Engineer: The target is a CNVH-domain-containing protein from leotiomyceta: MSFHESAEDIRVDDNHILRARLRNFDGDFVDAEFNLDEVLGNQEGQIHWDGVNFSQSVDNVEFHIEGGGSVPVLRCFCRTSDGQEFARDVNLAERIKNDNGSFVYRGMSELSLFPHNGCASESGSSSSTAHN

The starting design is an 81-residue minibinder: MEKIYKMMVKEGSYAGGEFELIPPITESELEALIEEYRSNEDYEVEVHKLKNAIWVYVYDKGSDEPLPMLKPSFKEKEVNQ

Computed backbone of the complex, before any changes:
Amino acid sequence: MSFHESAEDIRVDDNHILRARLRNFDGDFVDAEFNLDEVLGNQEGQIHWDGVNFSQSVDNVEFHIEGGGSVPVLRCFCRTSDGQEFARDVNLAERIKNDNGSFVYRGMSELSLFPHNGCASESGSSSSTAHN
Amino acid sequence: MEKIYKMMVKEGSYAGGEFELIPPITESELEALIEEYRSNEDYEVEVHKLKNAIWVYVYDKGSDEPLPMLKPSFKEKEVNQ
């Protein structure tokens, strides 16, 4: 289920801070934020998950719910090292989830049988979701 | 002085993919293009203006697909003096 279905006031501030009020297990909406620079990178004008610091080389970041409310999309212009710019978009629901009122990144290590590893965060524990 | 925009367009897709580079367009041509989309009764058009860019979403009202039919993108080119 996409996080936007349990969220309100969703936006991206400063080109990299995803913000919303997320519904928790009690049914309350609480303020939440997530730094997309921890999980998105830009490689020569291509936005990719499992990278970092994408916002240092992009402009015009906008969040929009596309497809009649079905898809939470981020659009931007990404720069290459030689200064070209390319329009790109990313479906944030591919990896971003609402876990009890907090944004969480669903990286490769999310399904690990053993807690650990590096997931999208260099210091993260993969099994300790709500309080990581 | 009339603004010039870099134009890139993609057919509907939610995730990554290639935006096609189109020749630059003037502000007057951009306005005319948006009006052309809006004049089509089968289309729903959203225009989102940012600081120096414009995101456009064109939906086919008759489509069962919730995806935008087109996602035109416009980035203002710098004014050179």

Where do they meet?

Analyst: Mostly along the target's strands, where hydrophobic Val71, Val73, Phe77, Phe86 and Ala87 lie among charged Glu62, Glu66, Arg75, Glu85, Arg88 and Asp89. Target loops add Asn60 and Gly67. The binder engages this surface with four strands and their loops. All structures and effects on binding here are computed, not measured. Each design mutates the template, meaning the best binder so far, and is compared with it.

Engineer: How would you describe the impact of M8Q and A15P on binding?

Analyst: Positive, most likely, and this becomes the template. On the binder's first strand, Gln8 keeps methionine's contacts with target Phe86 and Ala87 and adds hydrogen bonds to the backbone of target Glu85 and Ala87. In the following loop, alanine reached only target Asn91, while Pro15 also nestles against target Val71, Val73, Asp89 and Val90. Either mutation could be helping.

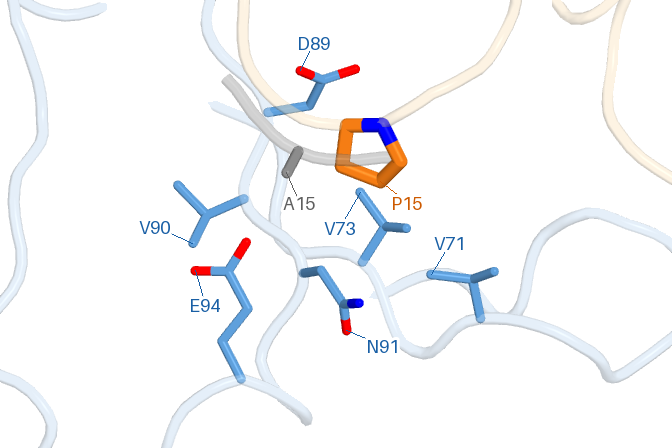
A15P, with the old side chain gray, the new one orange, and target residues including Val71, Val73 and Asn91 blue. Here and below, any dashes link polar atoms that lie close in one sampled model; the description keeps to bonds found in a majority of the models.

Engineer: Gain, loss or no change from D42N, Y57I and S73A?

Analyst: A predicted loss. On the third strand, Tyr57 hydrogen-bonded to target Glu62 and lay against target His64, Glu66 and Arg75; isoleucine only grazes that arginine. Binder Glu46 and His48 lose hydrogen bonds too, which may outweigh Ala73 settling against target Phe77. Binder position 42 stays outside the interface.

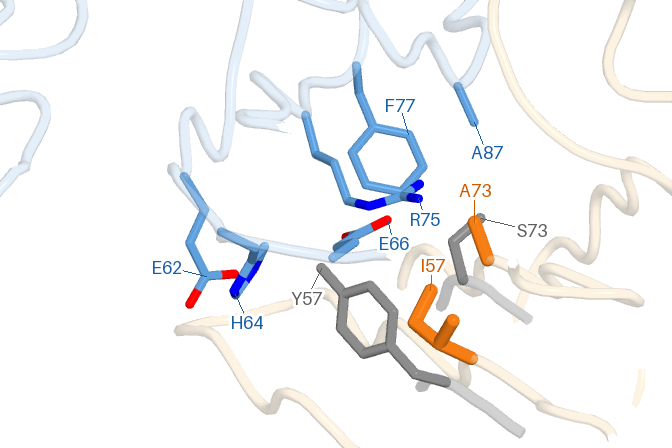
Y57I and S73A near target Glu62, His64, Arg75 and Phe77.

Engineer: Is the version with I22M, K49R and S73A a better binder than the template?

Analyst: Yes, it's predicted to be better, and it takes over as template. Binder positions 22 and 49 make no lasting target contact. On the fourth strand, Ser73 merely brushed target Phe77, whereas Ala73 rests against it, joined by binder Ala53. A methyl plausibly suits that ring better than a hydroxyl, though S73A is never tested alone.

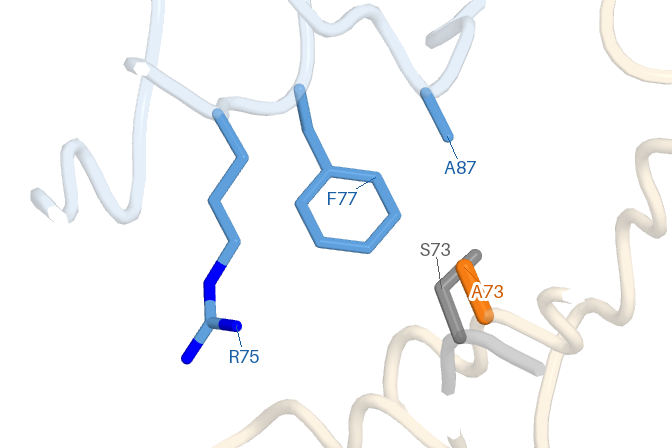
S73A beside target Arg75, Phe77 and Ala87.

Engineer: Could H48E and W55F cost the binder some of its grip?

Analyst: No, the predicted grip stays about as before, and the template stands. On the second strand, Glu48 keeps histidine's contact with target His64 and adds a hydrogen bond, but sits near the like charge of target Glu62. Phe55 still covers target Arg75 and Phe77 as tryptophan did, trading target Ala87 for Glu62. These changes may cancel.

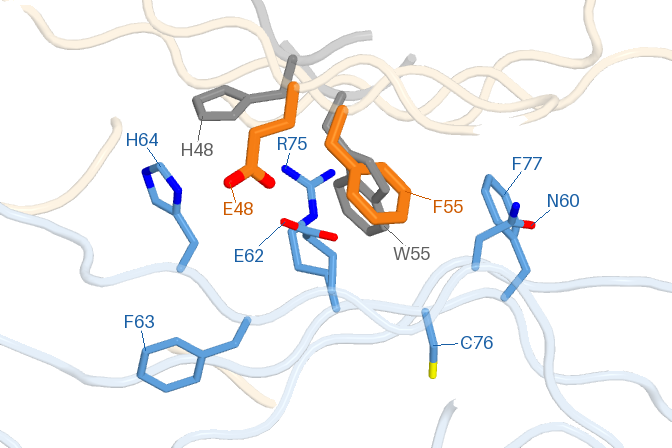
H48E and W55F with target Glu62, His64, Arg75 and Phe77.

Engineer: What impact do Q8L and P15V have?

Analyst: Strongly negative, most likely. Leucine cannot make Gln8's hydrogen bonds to the target backbone, and it also loses target Phe86. Val15 keeps most of proline's contacts but misses target Val71, and lacks the ring that may steady the loop.

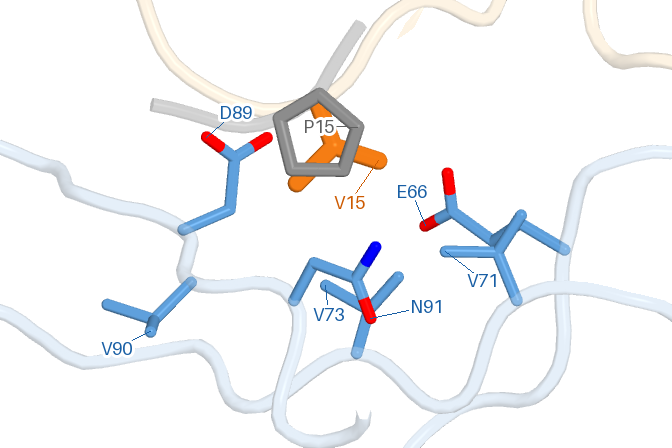
P15V among target Val71, Val73, Asp89 and Asn91.

Engineer: Gain, loss or no change from Y14S and G16V?

Analyst: A large predicted loss, with no reliable placement of the binder, so the new contacts are unknown. In the template, Tyr14 only skims target Asn91, while Gly16 hydrogen-bonds through its backbone to target Asp89. Valine might obstruct that close approach.

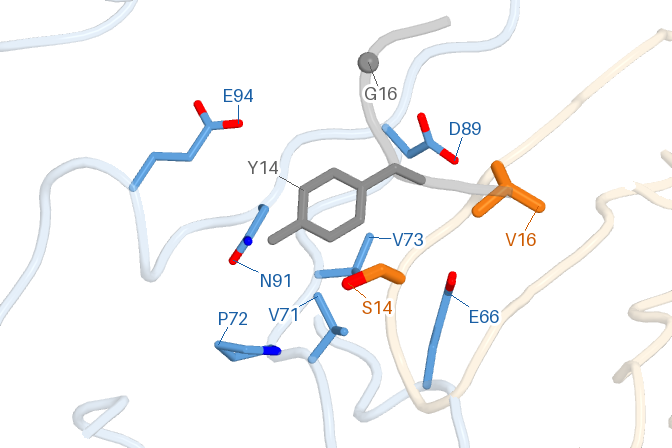
Y14S and G16V laid onto the template's pose, near target Val71, Asp89 and Asn91.

Engineer: Do P15G, L50I and Y57E make a better binder?

Analyst: No, a poorer one in the predictions. Gly15 gives up nearly all of proline's contacts, and binder Gly16 loses its bonds to target Asp89. Glu57 forms a salt bridge with target Arg75, but faces the negative charge of target Glu66, to which tyrosine hydrogen-bonded. Ile50 lies closer against target Glu62 than leucine did, apparently without compensating.

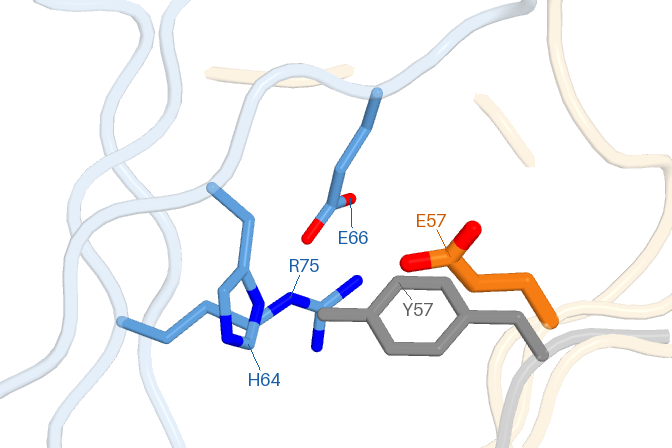
Y57E beside target His64, Glu66 and Arg75.

Engineer: Could S13G, Y14P, Y57I and P72M loosen the grip?

Analyst: No, the predicted grip tightens greatly, making this the template. The contacts don't readily explain it. Gly13, Pro14 and Met72 have no lasting target contact, and Ile57 keeps only tyrosine's packing against target Arg75. Binder Lys6 and Tyr59 do gain hydrogen bonds to the backbone of target Glu85 and Gly67, respectively. Perhaps the new glycine and proline shape the loop favorably. Y57I also appeared in a poorer design, so its own effect is unclear.

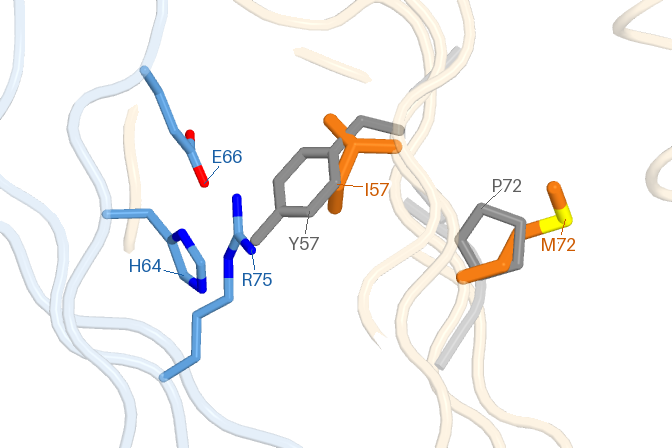
Y57I and P72M with target His64, Glu66 and Arg75.

Engineer: How would you describe the impact of G16Y, E18Y, F19W and F74Y?

Analyst: Very negative, most likely. In the binder loop, Tyr16 loses glycine's bonds to target Asp89, and Tyr18 loses glutamate's salt bridge to target Arg88 and hydrogen bond to target Gln46. Trp19 keeps phenylalanine's contacts and adds a bond to target Ala87's backbone, seemingly too little in return. Binder position 74 still just brushes target Phe77.

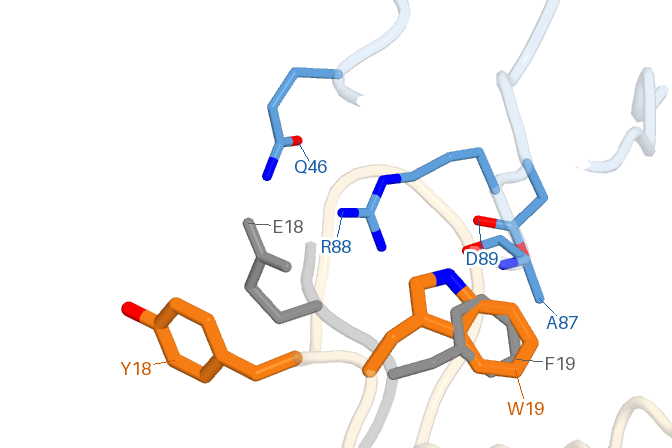
E18Y and F19W with target Gln46, Ala87, Arg88 and Asp89.

Engineer: Gain, loss or no change from P15E, K71H and A73V?

Analyst: A large computed loss. Glu15 leaves proline's patch altogether, plausibly because a carboxylate suits neither the target's valines nor its Asp89. On the fourth strand, the mostly neutral His71 loses lysine's salt bridges to target Glu66 and Asp89. Val73 keeps alanine's contact with target Phe77 and adds target Ala87.

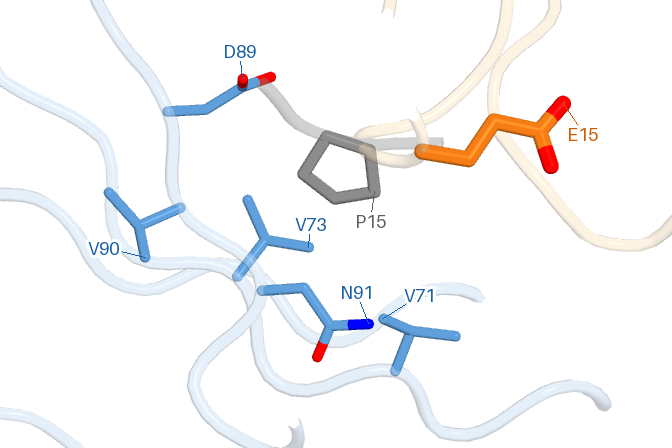
P15E near target Val71, Val73, Asp89 and Val90.

Engineer: Is the binder better with F19I, K51Q, L67I and K71Q?

Analyst: No, the two are predicted to be on par, so the template stays. Ile19 exchanges target Ala87, Arg88 and Asp89 for target Phe86, which binder Leu21 now touches too. Gln71 swaps lysine's salt bridges for a hydrogen bond to target Arg75. Ile67 loses target Val71, and Gln51 grazes target Asn60. The new contacts may offset the old.

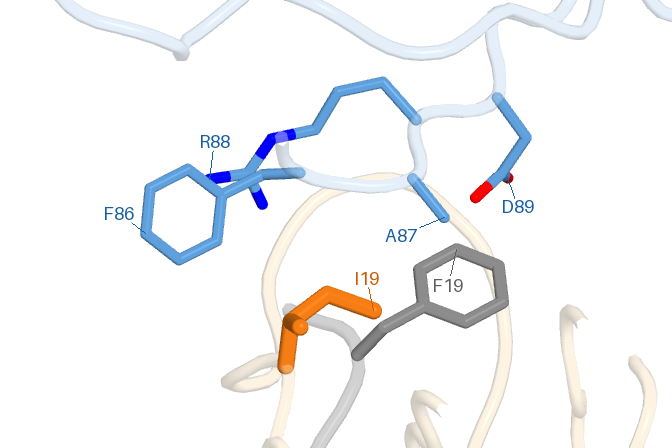
F19I beside target Phe86, Ala87, Arg88 and Asp89.

Engineer: Could Q8R and P66R cost the binder some grip?

Analyst: Yes, the modelled grip loosens sharply. Arg8 still bonds to target Glu85's backbone but loses glutamine's hold on target Ala87, perhaps being too long. Arg66 touches target Gly67 as proline did, yet may relax its loop: binder Tyr59 and Leu67 both lose contacts.

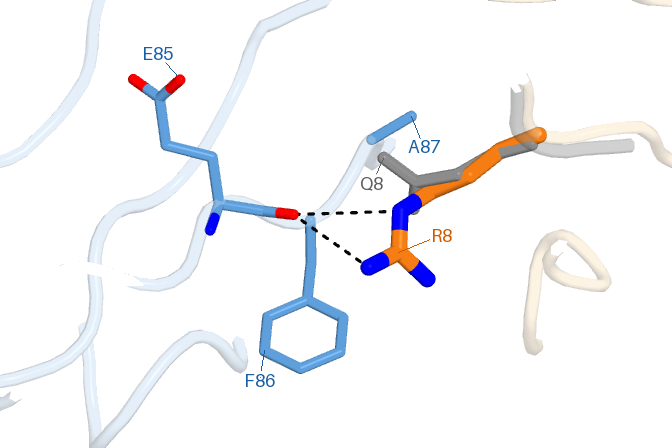
Q8R next to target Glu85, Phe86 and Ala87.

Engineer: And the impact of P15V, W55D and Y59H?

Analyst: Strongly negative, most likely. Val15 retains all of proline's partners here. Asp55 gains a salt bridge with target Arg75, but gives up tryptophan's broad cover of target Phe77 and Ala87 and approaches the negative target Glu62. The shorter His59 loses tyrosine's bond to target Gly67's backbone.

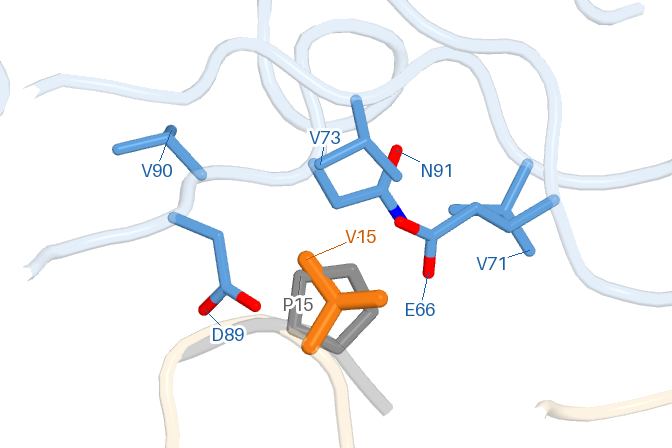
P15V with target Val71, Val73, Val90 and Asn91.

Engineer: Gain, loss or no change from A53V and K75E?

Analyst: A large predicted loss. On the fourth strand, Lys75 hydrogen-bonded to target Asn60 and paired with target Glu85. Glu75 loses both interactions and sets acid against acid, the likelier cause. Val53 keeps target Phe77 and adds target Asn60, though crowding is possible.

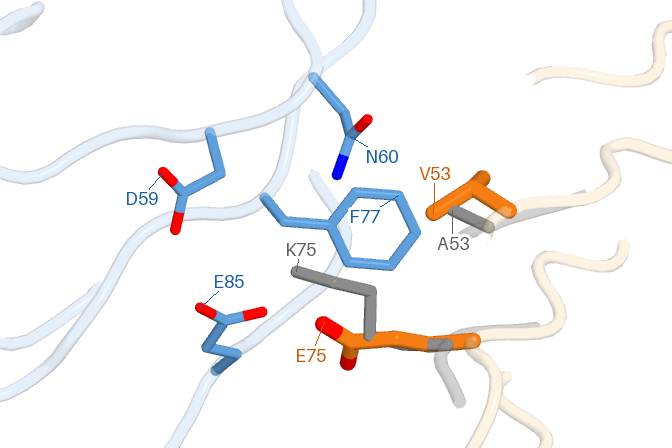
A53V and K75E near target Asn60, Phe77 and Glu85.

Engineer: Do P15N, G16R and K75V give a better binder?

Analyst: No, a much poorer one by prediction. Asn15 trades proline's packing for a hydrogen bond to target Glu94. Arg16 loses glycine's bonds to target Asp89 and forms no salt bridge, despite the complementary charge. Val75 keeps target Phe77 but cannot supply lysine's polar interactions.

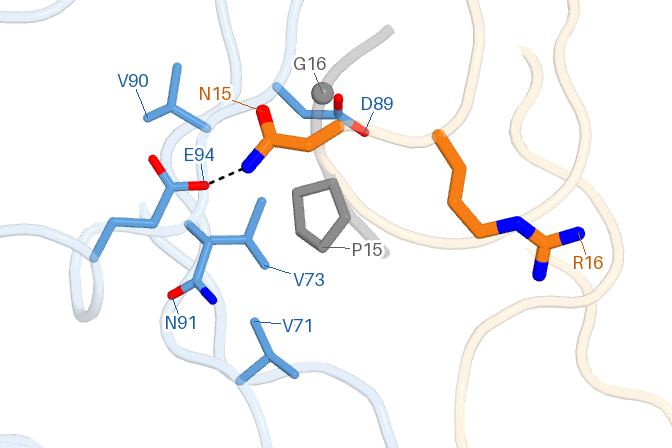
P15N and G16R near target Val73, Asp89 and Glu94.

Engineer: Could Q8L and L50A weaken the grip?

Analyst: Yes, the predicted grip loosens. Leu8 touches target Phe86 and Ala87 but lacks the hydrogen bonds, again suggesting that glutamine's amide matters. In the loop after the second strand, Ala50 is too short to keep leucine's packing against target Asn60 and Glu62, so the cost may be shared.

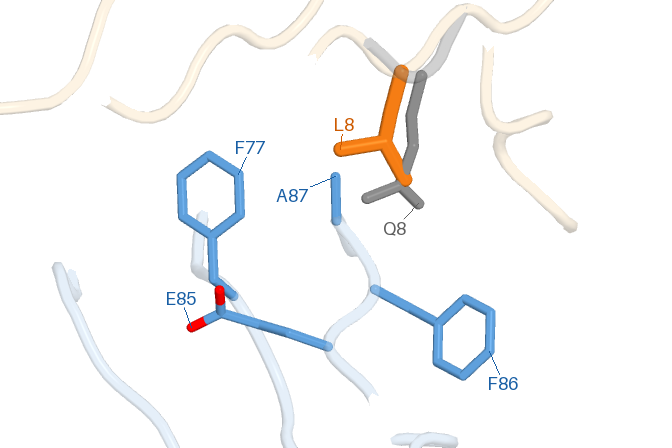
Q8L beside target Glu85, Phe86 and Ala87.

Engineer: How would you describe the impact of P15S, F19Y, L50S and F74K?

Analyst: Very negative, most likely, and the binder shifts position. Ser15 hydrogen-bonds to target Asp89, Asn91 and Glu94, Tyr19 to target Arg75 and Asp89, and Ser50 to target Glu62, while Lys74 pairs with target Glu85. But the packing of Pro15 and Leu50 disappears, along with Gly16's bonds. Polar groups must shed water to pair up, which may make them a poor exchange.

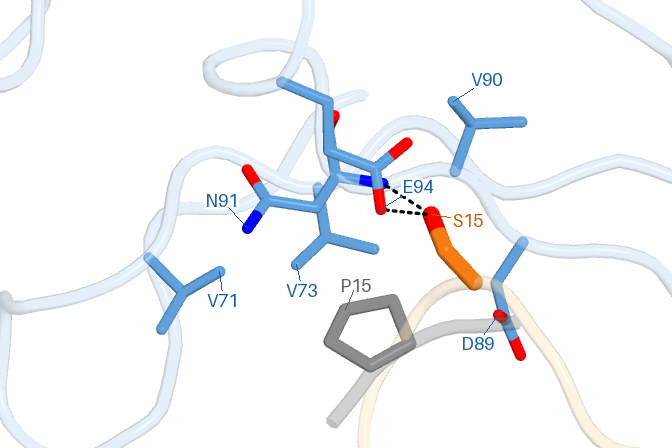
P15S with target Val73, Asp89, Asn91 and Glu94.

Engineer: Gain, loss or no change from H48Q and P68V?

Analyst: A large predicted loss, and the binder's placement is too uncertain to read contacts. In the template, His48 leans on target His64 and the loop residue Pro68 on target Glu66. Glutamate at 48 was tolerated alongside W55F, which hints at the lost proline without establishing it.

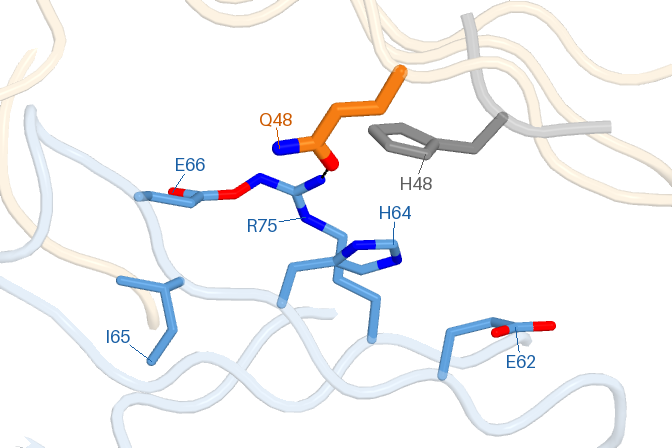
H48Q near target Glu62, His64 and Glu66.

Engineer: Is the version with I57T, A73L and F74L a better binder?

Analyst: No, it's predicted to be much poorer. Thr57 replaces isoleucine's packing against target Arg75 with a hydrogen bond, and Leu74 loses phenylalanine's faint contact with target Phe77. Leu73 keeps that ring and reaches target Ala87, which binder Trp55 loses, suggesting crowding.

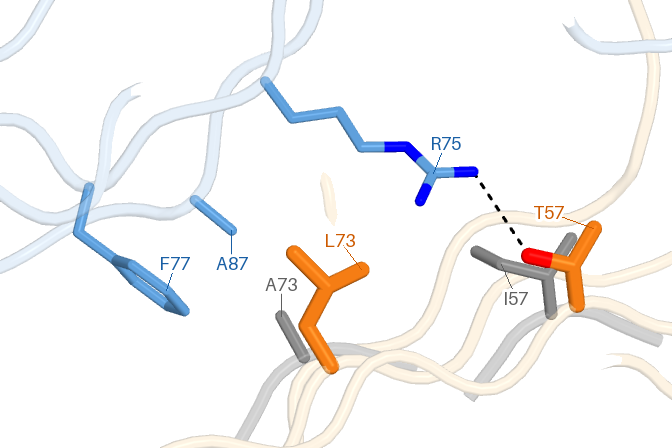
I57T and A73L with target Arg75, Phe77 and Ala87.

Engineer: Which design comes out best overall?

Analyst: The eighth, predicted to bind far better than the start, with a confidently modelled interface. It carries M8Q, S13G, Y14P, A15P, I22M, K49R, Y57I, P72M and S73A: MEKIYKMQVKEGGPPGGEFELMPPITESELEALIEEYRSNEDYEVEVHRLKNAIWVIVYDKGSDEPLPMLKMAFKEKEVNQ

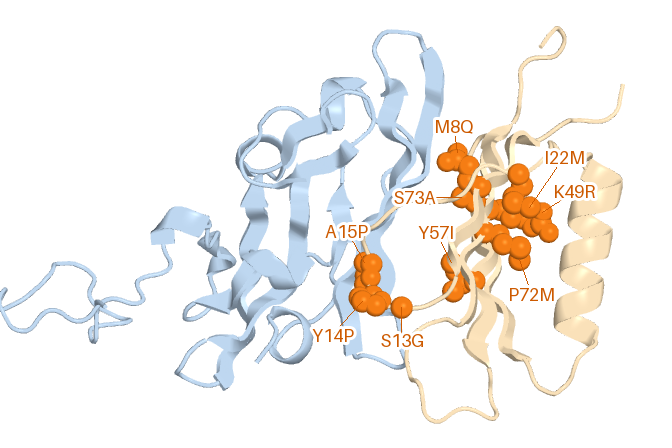
The final complex, with the target pale blue, the binder pale orange, and side chains that differ from the start as orange spheres.

Engineer: What does this target want from a binder?

Analyst: Mutations always came in groups, so single-position preferences are inferences. The predictions favor binder Gln8 bonding to the backbone of target Glu85 and Ala87, Pro15 against target Val71 and Val73, and Gly16 letting the backbone reach target Asp89. Around target Phe77 and Arg75, they favor an aromatic at binder position 55 and small alanines at 53 and 73. Binder Lys75 complements target Glu85, and Glu18 complements target Arg88. Binder Leu50, Tyr59, Pro66 and Pro68 look worth keeping, while positions 19 and 71 seem more adaptable.

They disfavor replacing Pro15 or Gly16, putting acids near the target's Glu62, Glu66 or Glu85 without compensation, and trading snug packing for extra polar contacts.